How does a small protein take hold of a surface that is both greasy and charged? That is the problem posed by our target, a pectinesterase inhibitor domain-containing protein from Pentapetalae. Its largely helical site mixes tyrosines, a methionine and a tryptophan with aspartates, which are costly to cover unless they find polar partners.

The target has this sequence: MFVHIDMYLFPFLTTPHDNLIQKTCNSTKYYDLCLSCLKSNPNSPNADTKGLAVIMVGIGMANATATSSYLSFQLLGTTNDTKMEKVLKECADKYTYAGDALQASVQNLVAESYDYAYMHITAAADYPNACHNAFKRYPGLAYPLELARREDGLKHICYVVLGIIDLLGW

We start from this minibinder of 64 residues: EPIVSEEELKEMVRQFRKAFREFRANNPGDLDDSDDPDVRRTLAFLKSLAHELLDLAAERARAQ

The binder meets the site with two helices and the loop between them. Every structure and every change in binding here comes from computation, with nothing measured. We compare each variant with the reference, meaning the best design so far.

Let's begin on the binder's first helix, with Lys10 to Gln. The lysine rests against the target's Tyr116. The substitution is predicted to be tolerated, with no real gain, so the starting design remains the reference. Glutamine lies against the same ring, which suggests that this contact does not need a positive charge.

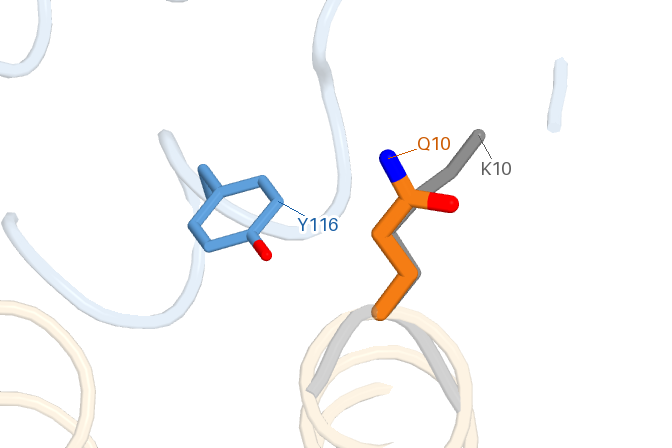
Lys10 to Gln beside the target's Tyr116, with the old side chain in gray, the new one in orange and the target residue in blue. The close-ups each come from a single predicted structure, whose polar contacts are dashed; the text counts only contacts that most of the models share.

Now take Arg17 to Lys. This arginine touches the target's Tyr114, Tyr118 and Trp170, forms a salt bridge with Asp115, and hydrogen-bonds to the backbone of Gly169. The predicted effect is negative, and we keep arginine. Lysine preserves the salt bridge but loses the backbone bond and Trp170. The binder's Arg14 and Lys18 also let go of that tryptophan, and Arg14 loses its own bridge to Asp115. Charge alone seems insufficient: arginine's flat guanidinium group can donate hydrogen bonds across a wider span than lysine's amine.

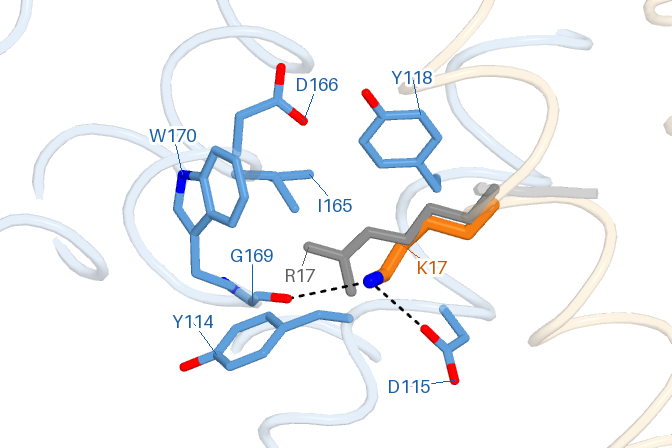
Arg17 to Lys, with target residues including Asp115, Tyr118, Gly169 and Trp170.

One turn along the helix comes Arg21 to His. Here the arginine lies against the target's Trp170 and makes a salt bridge with Asp166. This variant is a better predicted binder and becomes the reference. Histidine keeps both neighbors, now with a hydrogen bond to Asp166. Elsewhere, the binder's Leu31 picks up the target's Tyr159, while its Phe20 leaves the target's Leu162. Perhaps a compact ring serves this spot with less flexibility to give up than a long arginine.

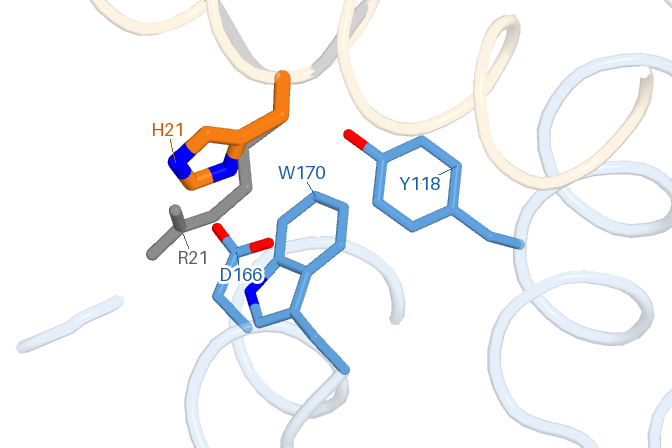
Arg21 to His among the target's Tyr118, Asp166 and Trp170.

At the same position, His21 to Lys replaces the ring that touches the target's Trp170 and hydrogen-bonds to Asp166. The substitution is predicted to be damaging, so histidine stays. Lysine reaches both residues, but makes neither a hydrogen bond nor a salt bridge to the aspartate. With both long cations trailing histidine, the fit of the polar group probably matters more here than its charge.

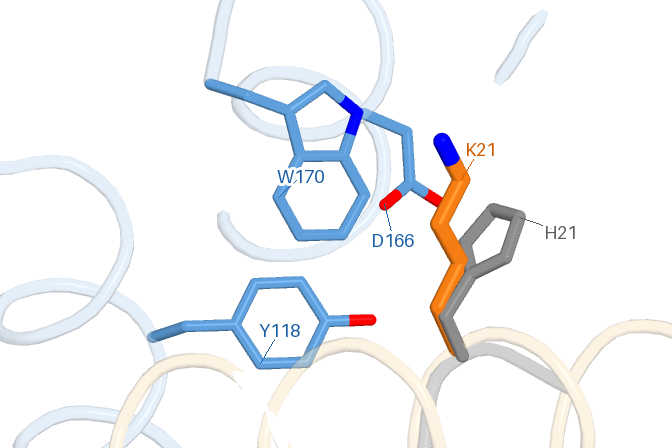
His21 to Lys among the target's Tyr118, Asp166 and Trp170.

The next variant combines Leu31 to Val, in the loop, with Leu53 to Phe, in the second helix. These leucines touch the target's Tyr159 and Met119, respectively. The predicted effect is neutral, and neither substitution is kept. Valine only grazes the target's Lys29 and Tyr159, phenylalanine stays on Met119, and the binder's His21 loses its hydrogen bond to Asp166. Either the changes offset one another, or that bond is only part of histidine's advantage.

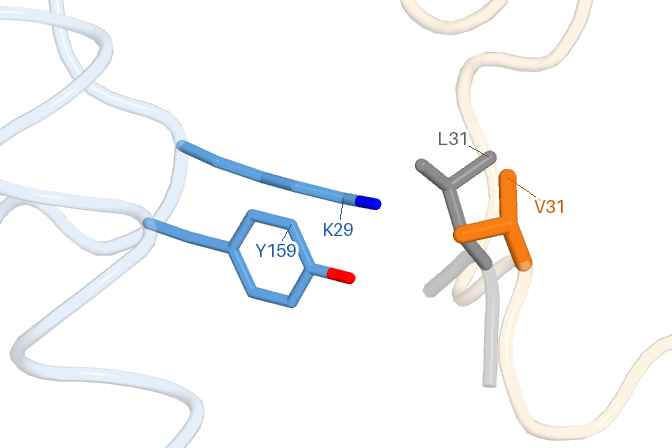
Leu31 to Val near the target's Lys29 and Tyr159.

With Lys10 to Ile, we return to the lysine beside the target's Tyr116. Predicted binding is essentially unchanged, and the reference stands. Isoleucine maintains the tyrosine contact, while the binder's Leu54 slips off the target's Met119. A greasier side chain at position 10 apparently adds little.

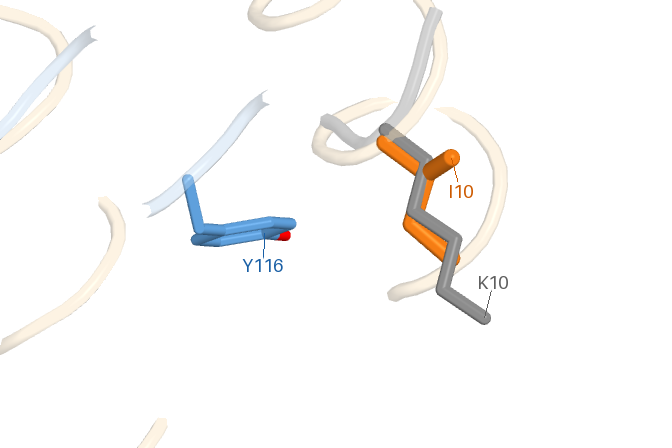
Lys10 to Ile beside the target's Tyr116.

Consider Pro28 to Glu together with Leu54 to Val. The loop proline brushes the target's Lys29, and the leucine sits against its Met119, His120 and Ala123. The pair is predicted to be tolerated, but brings no advantage and is set aside. Glutamate finds no lasting partner, and the shorter valine keeps Met119 and His120 without reaching Ala123. The binder's His21 and Leu31 also lose some packing, so these parts of the interface appear to have some slack.

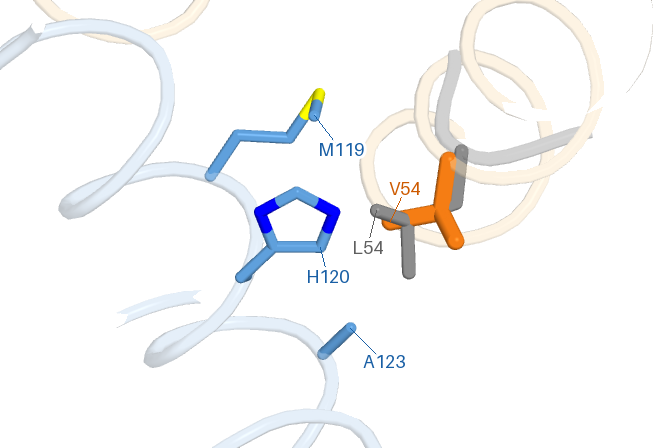
Leu54 to Val with the target's Met119, His120 and Ala123.

Next we pair Arg17 to Ala with Leu53 to Ile. In the current reference, the arginine bridges to the target's Asp115, touches Tyr118 and Trp170, and hydrogen-bonds to the backbone of Ile165 and Gly169. The leucine contacts the target's Met119. The result is a poorer predicted binder, which we drop. Isoleucine still meets Met119, and alanine still touches Asp115 and Trp170, but the salt bridge and backbone bonds are gone. The binder's Leu9 and Lys10 also come away from the target's Tyr116. Losing arginine is the likelier cause, given the earlier lysine result, although this variant cannot separate the substitutions.

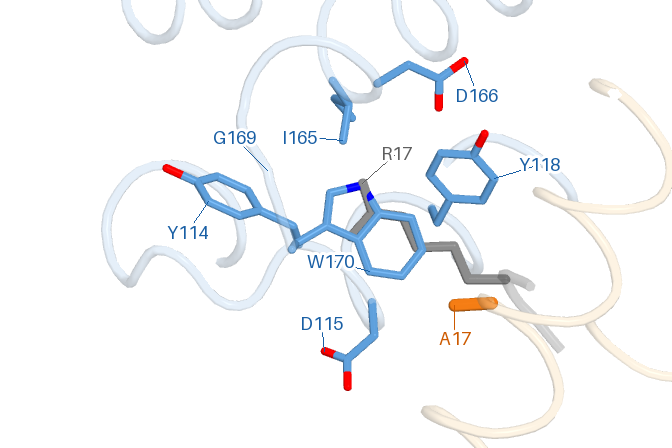
Arg17 to Ala, with target residues including Asp115, Ile165, Gly169 and Trp170.

On the second helix, we now make Ala50 to Leu and His51 to Tyr. The alanine touches the target's Thr122, while the histidine lies against Ala123 and Tyr127 and hydrogen-bonds to Asp126. Together they are predicted to be advantageous, and both join His21 in the new reference. Leucine spreads across the target's Met119, Thr122 and Ala123, and tyrosine retains the Asp126 bond and the Tyr127 contact. The binder's Arg17 gains a salt bridge to the target's Asp166, although some first-helix packing is lost and the binder's Asp32 comes near the like-charged Asp126. Fuller coverage of the target helix is a plausible reason for the gain, but we cannot credit either substitution alone.

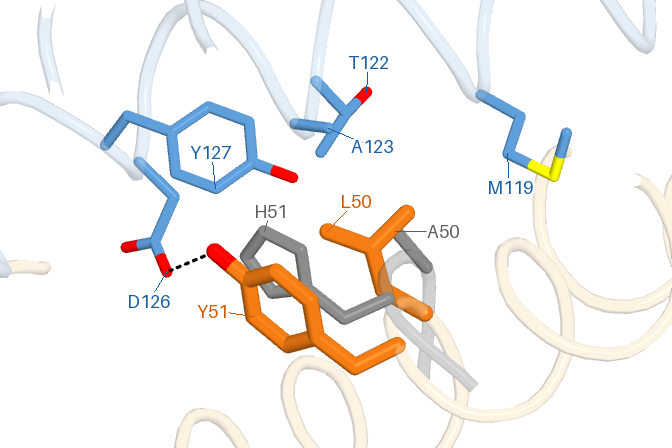
Ala50 to Leu and His51 to Tyr against the target's Met119, Thr122, Ala123, Asp126 and Tyr127.

What about Phe20 to Tyr? The phenylalanine rests on the target's Tyr118 and Thr122. This variant is an equivalent predicted binder, so phenylalanine remains. Tyrosine makes the same contacts, and its hydroxyl finds no hydrogen bond on the target. Presumably the ring does the work in both cases.

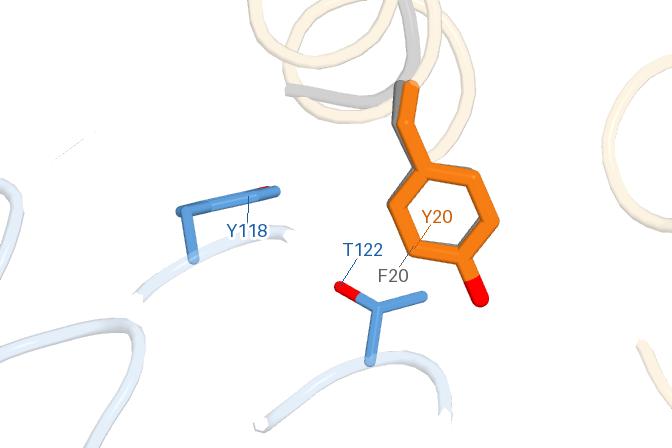
Phe20 to Tyr beside the target's Tyr118 and Thr122.

Phe20 to Tyr then appears alongside Lys10 to Tyr. In the reference, the phenylalanine meets the target's Tyr118 and Thr122, and the lysine meets Tyr116. The predicted effect is negligible, and neither is carried forward. Position 20 keeps its partners, while the binder's Tyr10 stays against Tyr116, adds a backbone hydrogen bond to it, and bonds to the target's Asp115 as well. New hydrogen bonds need not pay, possibly because they replace bonds to water.

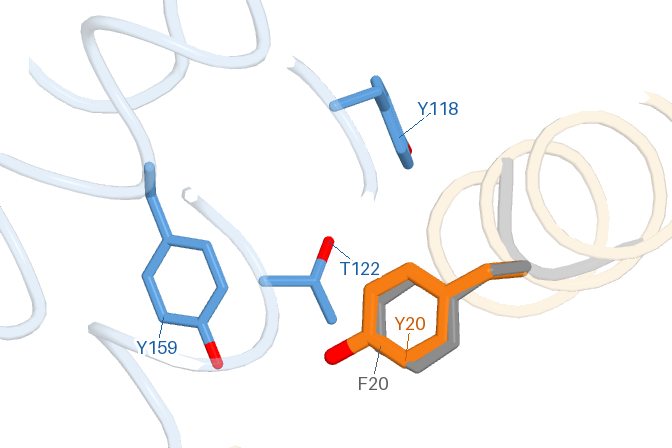
Phe20 to Tyr with the target's Tyr118, Thr122 and Tyr159.

Another variant joins Arg14 to Tyr with Leu50 to Asn. The arginine touches the target's Trp170 and forms a salt bridge with Asp115, and the leucine covers Met119, Thr122 and Ala123. The combination is predicted to be tolerated, without displacing the reference. Tyrosine keeps both neighbors but not the salt bridge. Asparagine stays against Met119 and Thr122 and hydrogen-bonds to the methionine's backbone, while the target's Asp166 trades its bridge with the binder's Arg17 for one with Arg24. Neither Arg14 nor Leu50 seems indispensable, though compensation may hide a cost.

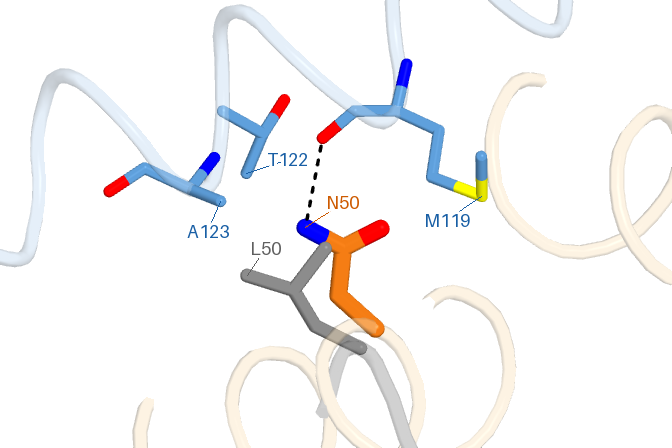
Leu50 to Asn against the target's Met119, Thr122 and Ala123.

Near the binder's amino terminus, Ile3 to Leu changes a residue with no persistent contact to the target. Predicted binding stays about level, and we retain isoleucine. Leucine does not engage the target either, which probably explains the indifference.

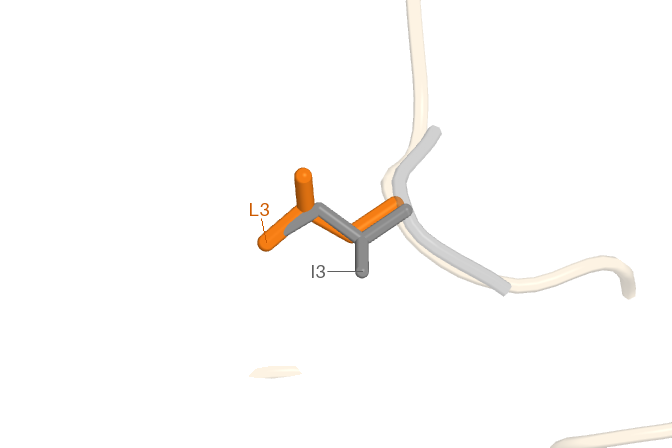
Ile3 to Leu, with no target residue close enough to be drawn.

Now we combine Val13 to Ser and Arg24 to Tyr. The valine nestles among the target's Asp115, Tyr116 and Met119, and the arginine leans on Leu162. Here the predicted effect is negative, so both are discarded. Serine holds on to Tyr116 alone, and tyrosine shifts to the target's Lys29 and Tyr159. A small polar residue may leave the valine's niche poorly filled, but the change at position 24 could also be responsible.

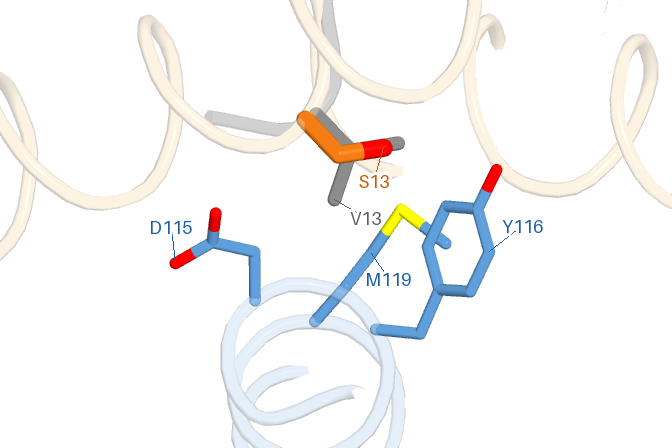
Val13 to Ser among the target's Asp115, Tyr116 and Met119.

Arg17 to Met replaces a side chain that now bridges to the target's Asp115 and Asp166, bonds to the backbone of Ile165 and Gly169, and touches Tyr118 and Trp170. This substitution is predicted to be damaging, and arginine stays. Methionine still lies against Asp115, Tyr118 and Trp170, yet makes none of those polar interactions. Since the packing partners survive, the guanidinium group is very likely what is missed.

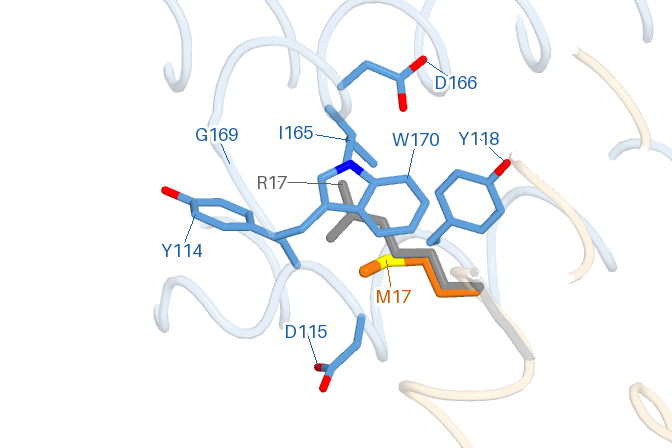
Arg17 to Met, with target residues including Asp115, Tyr118, Asp166, Gly169 and Trp170.

Arg14 to Thr alters the arginine one turn away, which also pairs with the target's Asp115 and touches Trp170. The variant is a comparable predicted binder, leaving the reference in place. Threonine loses the tryptophan but hydrogen-bonds to Asp115. Together with the tyrosine variant, this suggests that a salt bridge from position 14 is optional.

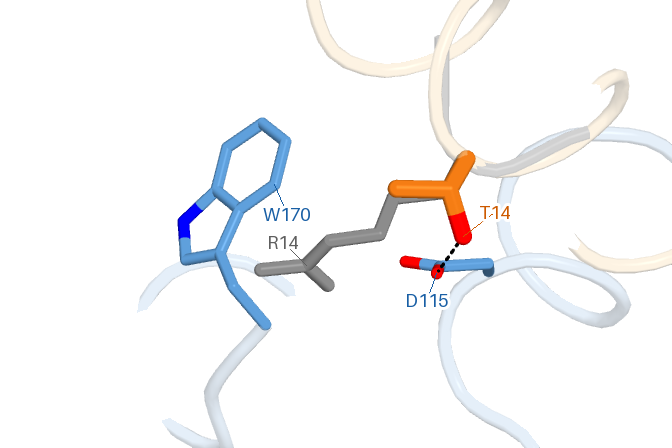
Arg14 to Thr beside the target's Asp115 and Trp170.

The best design overall therefore carries Arg21 to His, Ala50 to Leu and His51 to Tyr. It is a better predicted binder than the start, and its interface is modelled with confidence.

Here is its sequence: EPIVSEEELKEMVRQFRKAFHEFRANNPGDLDDSDDPDVRRTLAFLKSLLYELLDLAAERARAQ

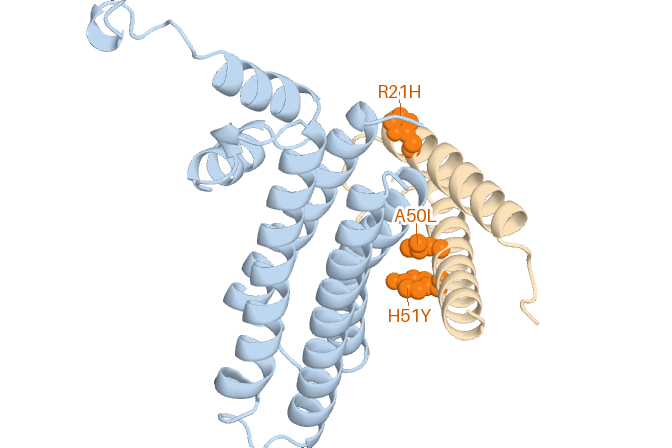
The whole final complex, with the target in pale blue, the binder in pale orange and the side chains that differ from the start as orange spheres.

So what does this target want? Most clearly, the predictions favor arginine at binder position 17, where it can join the target's Asp115 and Asp166 to the backbone of Ile165 and Gly169. At position 21 they favor histidine, next to the target's Asp166 and Trp170. On the second helix they prefer leucine and tyrosine together at positions 50 and 51, covering the target from Met119 to Tyr127 and keeping a hydrogen bond to Asp126. Either phenylalanine or tyrosine serves at position 20, and positions 3, 10 and 14 accept the alternatives tried.

The predictions argue against lysine, methionine and probably alanine at binder position 17, against a long cation at 21, and against exchanging Val13 and Arg24 together for serine and tyrosine. On this mixed surface, they favor close nonpolar packing with well-placed hydrogen-bond donors over simply matching each negative charge with a positive one.